Reading a minibinder's interface with a bacterial toxin subunit

The surface this binder covers is made of a helix, a neighboring strand and the loops around them, with aromatic and aliphatic side chains bordered by charged ones. It belongs to the toxin subunit of a toxin-antitoxin system from Ignavibacteriota, shown here as what may be a single domain. None of these binders has been made or assayed, so every structure and every effect on binding is a prediction.

Target sequence: MSLTKEKILEELRNRKDILINEYDVKSISLAGSYATNKNNENSDIDFIVEFNKASYDSLFNLKNFLENLFTKRVDIIRLRPSIKKRSLDLIKKDMINV

Starting binder, 63 residues: MSEAEEFVEEFRRRAGRGRVSDDELRTVLKMARQMEGFDEAIIREISRVANNPKAFELLRELQ

The binder meets the target with its first two helices and the loop after the second. Each trial makes one or more replacements in the working design, the best binder so far, and is judged against it.

Q: Binder F7, in the first helix, rests against the target's Y56 and F60. What does F7->L do?

A: The calculation strongly disfavors it, and the variant cannot be placed reliably on the target. Leucine is still hydrophobic, but it probably cannot stand in for a broad, flat ring between two aromatic neighbors.

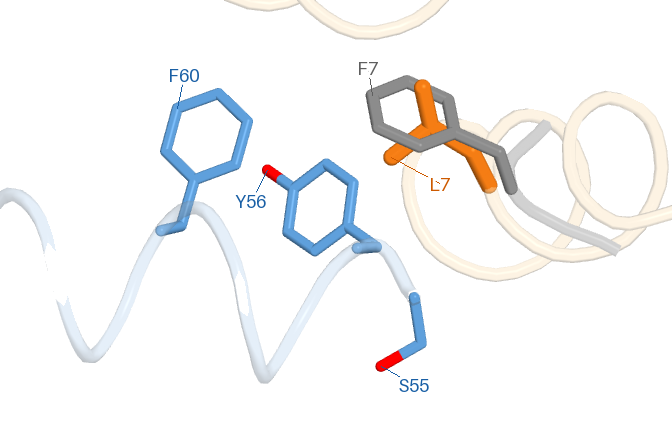
F7->L laid onto the earlier design's pose near target S55, Y56 and F60, with the old side chain gray, the new one orange and target residues blue. In every panel, a dashed line is a polar contact in that particular model; the description keeps to bonds found in a majority of the models.

Q: Binder E6, on the same helix, forms a salt bridge with the target's K53. How does E6->Y fare?

A: It is heavily disfavored. The tyrosine lies against target S55 and the bridge is gone. Contact with a small serine seems a poor trade for a charge pair.

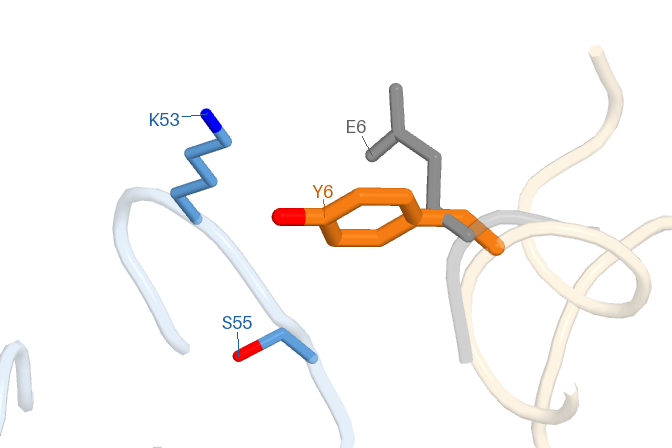
E6->Y with target K53 and S55.

Q: Binder E10 touches the target's Y56, hydrogen-bonds to its backbone and sits near the like charge of target D57. What about E10->P?

A: This is strongly disfavored, with no dependable bound structure. Proline removes the charge, but it lacks the backbone NH that a helix needs and probably distorts the first helix.

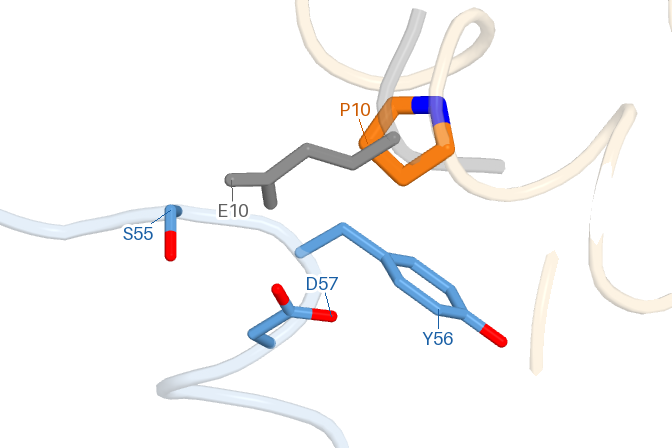
E10->P with target S55, Y56 and D57.

Q: Take the same glutamate, beside the target's Y56 and D57. What happens with E10->R?

A: The calculation favors it, and R10 enters the working design. The arginine lies against both residues and forms a salt bridge with D57. The likely benefit is that two acids no longer face each other, with the new attraction possibly adding to it.

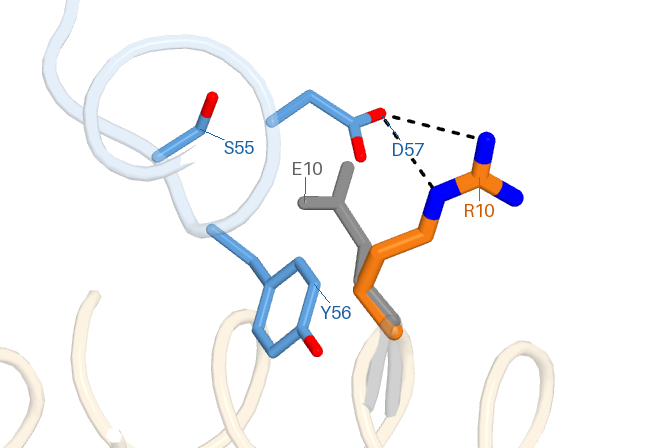
E10->R with target S55, Y56 and D57.

Q: Binder F11 touches the target's Y56. In the second helix, T27 touches target F60 and K63, and M31 touches those and target L59. What comes of F11->I, T27->R and M31->F together?

A: The set is strongly disfavored and yields no trustworthy complex. Losing a ring, putting a positive charge near K63 and stiffening a flexible side chain could each hurt, and this trial cannot separate them.

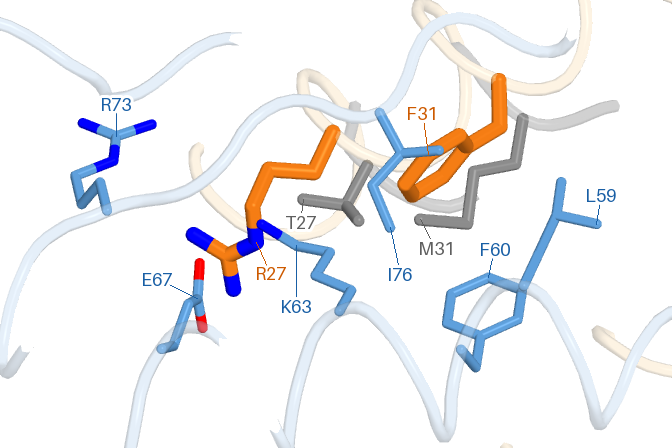
M31->F and T27->R with target L59, F60, K63, E67, R73 and I76.

Q: Binder M35, in the loop after the second helix, contacts the target's A54 and S55. How is M35->F judged?

A: It is favored, and the working design takes on F35. The ring keeps both contacts and also reaches target L59 and R78, although binder T27 loses touch with target F60. Phenylalanine probably fills the space between the target's loop, helix and strand more completely.

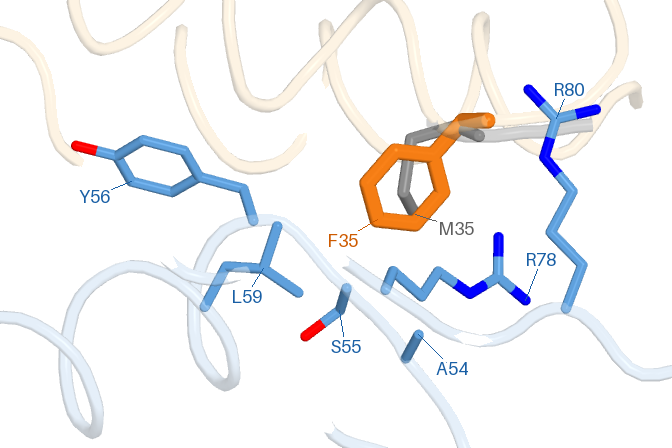
M35->F with target A54, S55, Y56, L59, R78 and R80.

Q: Binder E3 and E6 form salt bridges with the target's R78 and K53, respectively. Binder Q34 lies against R78 and hydrogen-bonds to the target backbone at I76 and R78, while its own backbone bonds to R78 and R80. What do E3->G, E6->R and Q34->N do?

A: The calculation comes down heavily against them and finds no reliable placement. Two acids disappear, an arginine arrives near a lysine and the amide at 34 loses reach, so there are several plausible causes.

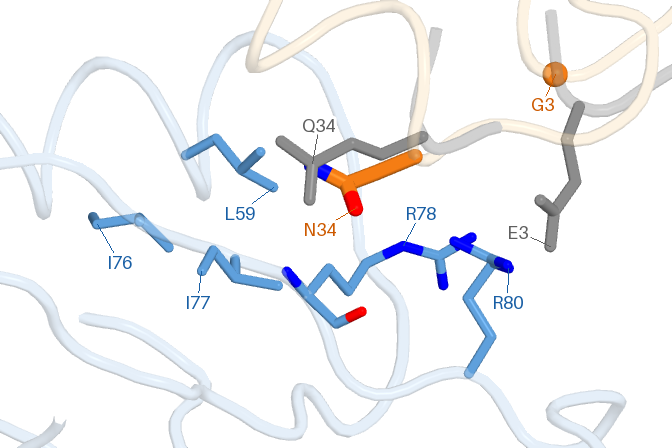
Q34->N and E3->G with target L59, I76, I77, R78 and R80.

Q: Binder R14, in the first helix, leans on the target's Y56 and forms a salt bridge with its D57. What follows from R14->F?

A: It is strongly disfavored. The ring touches both residues but offers D57 no polar partner, and binder M31 loses contact with target K63. Covering a carboxylate with a nonpolar group is probably costly.

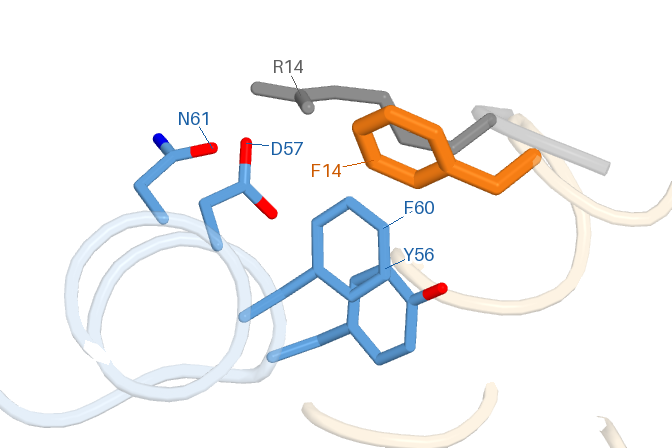
R14->F with target Y56, D57, F60 and N61.

Q: Binder E36, in the loop, forms a salt bridge with the target's R80 and a hydrogen bond with its S82. Binder E24, in the second helix, and the binder's own L59, in the fourth, make no steady target contact. What of E24->K, E36->D and L59->N?

A: The combination is favored by the calculation, and all three join the working design. K24 reaches target F60, D36 keeps both of the glutamate's interactions, and N59 still has no steady partner on the target. Binder R10 shifts from target Y56 to S55. No single replacement can claim the gain.

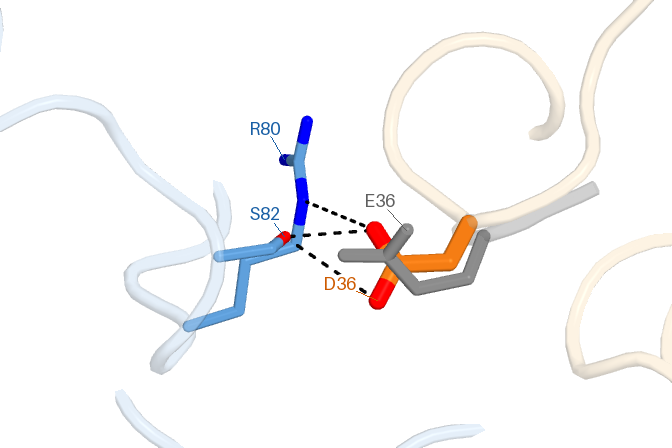
E36->D with target R80 and S82.

Q: Binder M31 nestles against the target's L59, F60 and K63. What does M31->Y do?

A: The calculation is about indifferent, so methionine stays. Tyrosine keeps those contacts, touches target I76 and hydrogen-bonds to its backbone. Binder R10 regains target Y56, and T27 and V28 meet target F60, while Q34 loses target I77. The site evidently has room for a ring, but extra contacts need not improve a design.

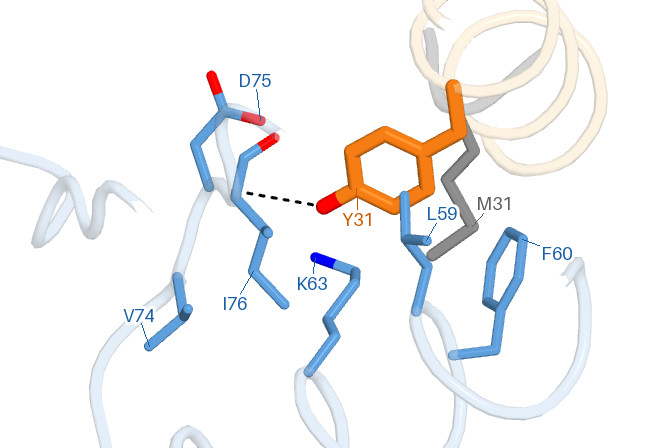
M31->Y with target L59, F60, K63, V74, D75 and I76.

Q: Binder R10 touches the target's S55 and pairs with its D57. Binder Q34 bonds along the target's strand, and F35 sits among target A54, S55, L59 and R78. How do R10->S, Q34->R and F35->Y fare?

A: They are strongly disfavored, and the bound arrangement becomes uncertain. An arginine beside target R78 and R80 may be repelled, and a hydroxyl may not suit the space around F35, but neither is tested alone.

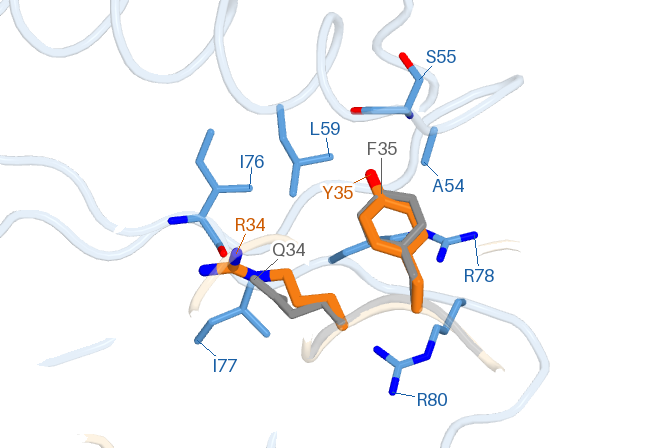
Q34->R and F35->Y laid onto the earlier design's pose, with target A54, S55, L59, I76, I77, R78 and R80.

Q: The side chain of binder Q34 touches the target's I77 and R78 and hydrogen-bonds to the backbone of I76 and R78. What happens with Q34->D alone?

A: The calculation strongly disfavors it. Contact with R78 and the binder's backbone bonds to R78 and R80 survive, but the side-chain hydrogen bonds and the I77 contact go. Binder R10 also loses target S55, and D36 loses target S82. Aspartate is shorter and cannot donate a hydrogen bond, so the strand probably needs glutamine's reach and amide group.

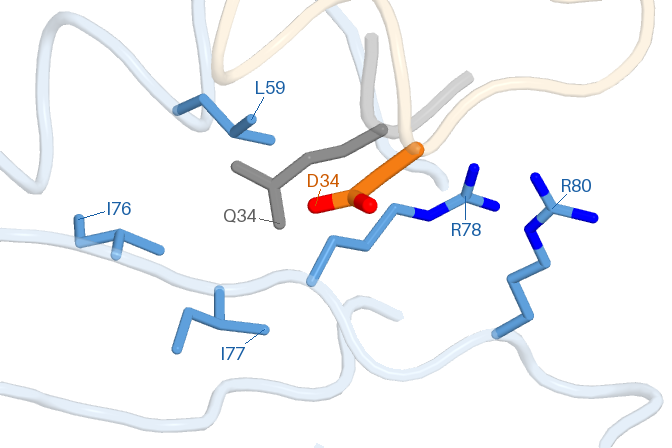
Q34->D with target L59, I76, I77, R78 and R80.

Q: Binder K24 touches the target's F60. What does reversing its charge with K24->D do?

A: The result is essentially neutral, and lysine is kept. Aspartate makes no steady target contact, while binder R10 loses target S55 and M31 loses target F60. This suggests that the lysine is not the main source of the gain it arrived with.

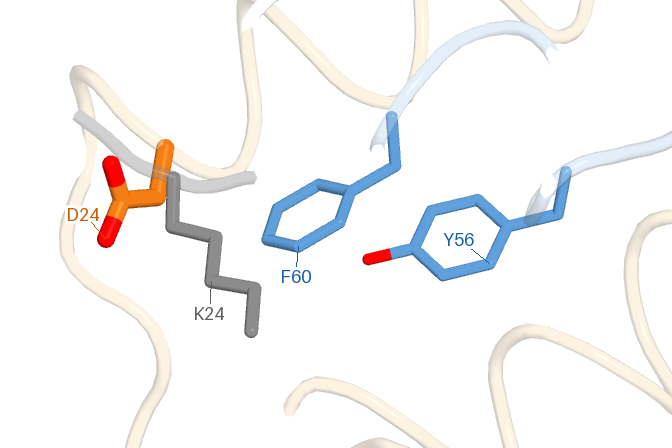
K24->D with target Y56 and F60.

Q: Return to binder R14, which rests on the target's Y56 and pairs with its D57. How about R14->H?

A: It is neither favored nor disfavored, and arginine remains. Histidine touches both residues and hydrogen-bonds to D57, while binder R10 leaves target S55. Unlike phenylalanine, this ring gives the acid a polar partner, which probably explains the difference.

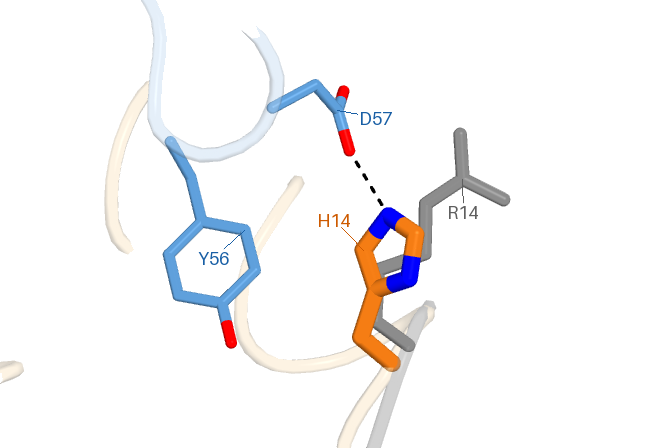
R14->H with target Y56 and D57.

Q: Binder E3, early in the first helix, forms a salt bridge with the target's R78. What is the effect of E3->Y?

A: The calculation disfavors it. Tyrosine finds no lasting contact, and binder D36 also loses its bridge to target R80. Binder R10 gains target Y56 and Q34 gains contact with R80, but these apparently do not make up for the lost charge pairs.

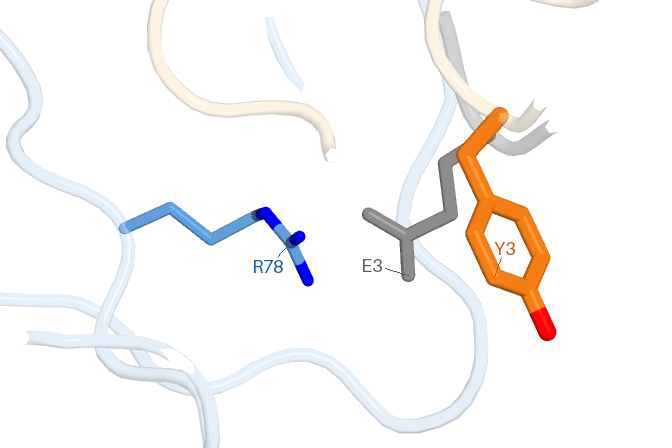
E3->Y with target R78.

Q: Binder R10 contacts the target's S55 and D57, and K24 touches its F60. Binder K30, in the second helix, forms a salt bridge with target D75. What comes of R10->I, K24->R and K30->S?

A: The calculation sees little difference, and the working design is unchanged. I10 rests on target Y56, R24 only grazes it, and S30 has no steady partner. Binder M31 trades target K63 for Y56. Both salt bridges go without a net cost, though offsetting effects are possible. Removing the acid at 10 may therefore matter more than adding a base.

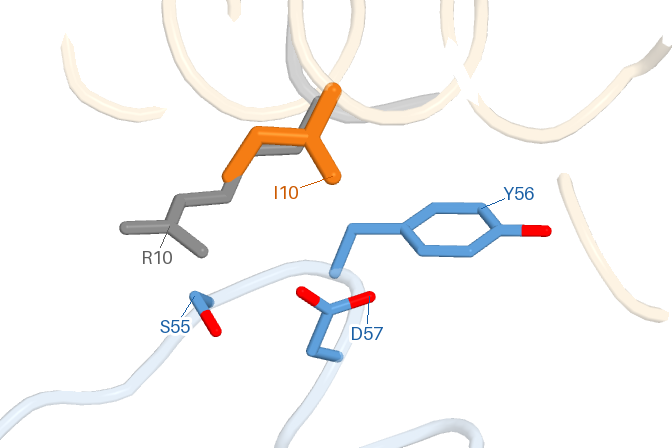
R10->I with target S55, Y56 and D57.

Q: Binder V28, in the second helix, just brushes the target's Y56. How does V28->Y fare?

A: It is heavily disfavored. The tyrosine does lie against Y56, as does binder R10, while M31 loses target K63. The contacts alone do not explain so large a drop, though the bulky ring may crowd the binder's helices.

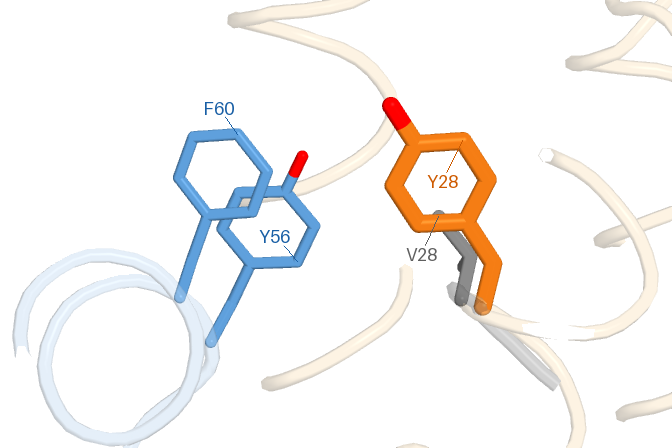
V28->Y with target Y56 and F60.

Q: Binder K30 pairs with the target's D75, Q34 bonds to its strand, and F35 contacts its A54, S55, L59 and R78. What do K30->R, Q34->G and F35->E do?

A: The calculation strongly disfavors the set and settles on no credible complex. K30->R preserves the charge, so the missing amide and the acid in place of a ring are likelier causes, although the effects are not separated.

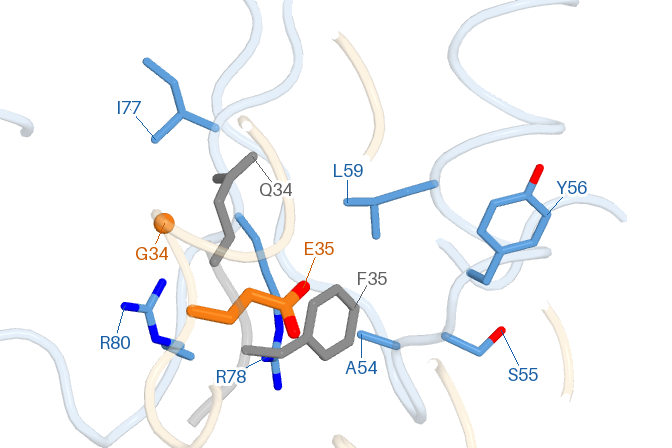
F35->E and Q34->G laid onto the earlier design's pose, with target A54, S55, Y56, L59, I77, R78 and R80.

Q: Binder R14 still covers the target's Y56 and forms its salt bridge with D57. What about R14->Q?

A: It comes out about even, so arginine is retained. Glutamine touches Y56 and hydrogen-bonds to D57, while binder R10 loses target S55. As with histidine, a hydrogen bond seems sufficient without a full positive charge.

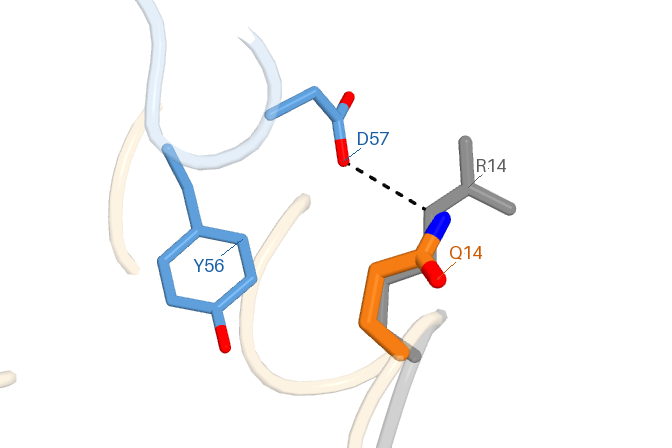
R14->Q with target Y56 and D57.

The best design overall carries E10->R, E24->K, M35->F, E36->D and L59->N. The calculation favors it strongly over the start and predicts its interface with confidence.

Final binder: MSEAEEFVERFRRRAGRGRVSDDKLRTVLKMARQFDGFDEAIIREISRVANNPKAFELNRELQ

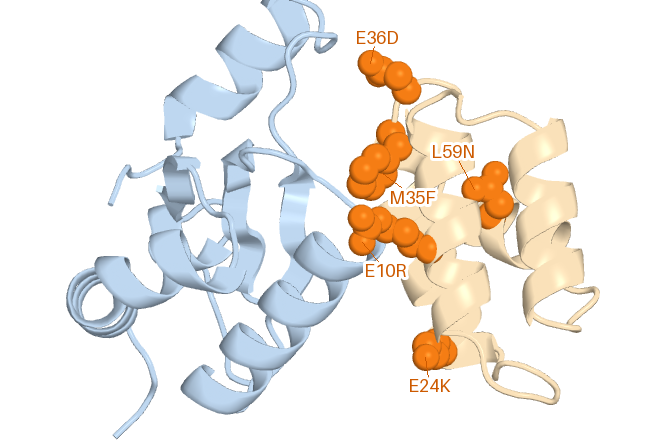
The whole final complex, with the target pale blue, the binder pale orange and the side chains that differ from the start as orange spheres.

What, then, does this target want? The predictions favor nonpolar cover for its helix and the adjoining loop. Binder F7 and F11 meet target Y56, methionine or tyrosine at 31 covers target L59, F60 and K63, and phenylalanine at 35 fits among target A54, S55, L59 and R78. Along the target's strand, they favor glutamine at binder position 34, whose amide reaches the backbone.

Around that center, the predictions favor acids at binder positions 3 and 6, and the design keeps one at 36, on the side facing the target's basic K53, R78 and R80. Near target D57, they favor a hydrogen-bond donor at 14 and arginine over glutamate at 10. Position 24 is permissive, and position 30 may be too. The changes to avoid are proline at 10, leucine at 7, phenylalanine at 14, aspartate at 34 and tyrosine at 3, 6 or 28.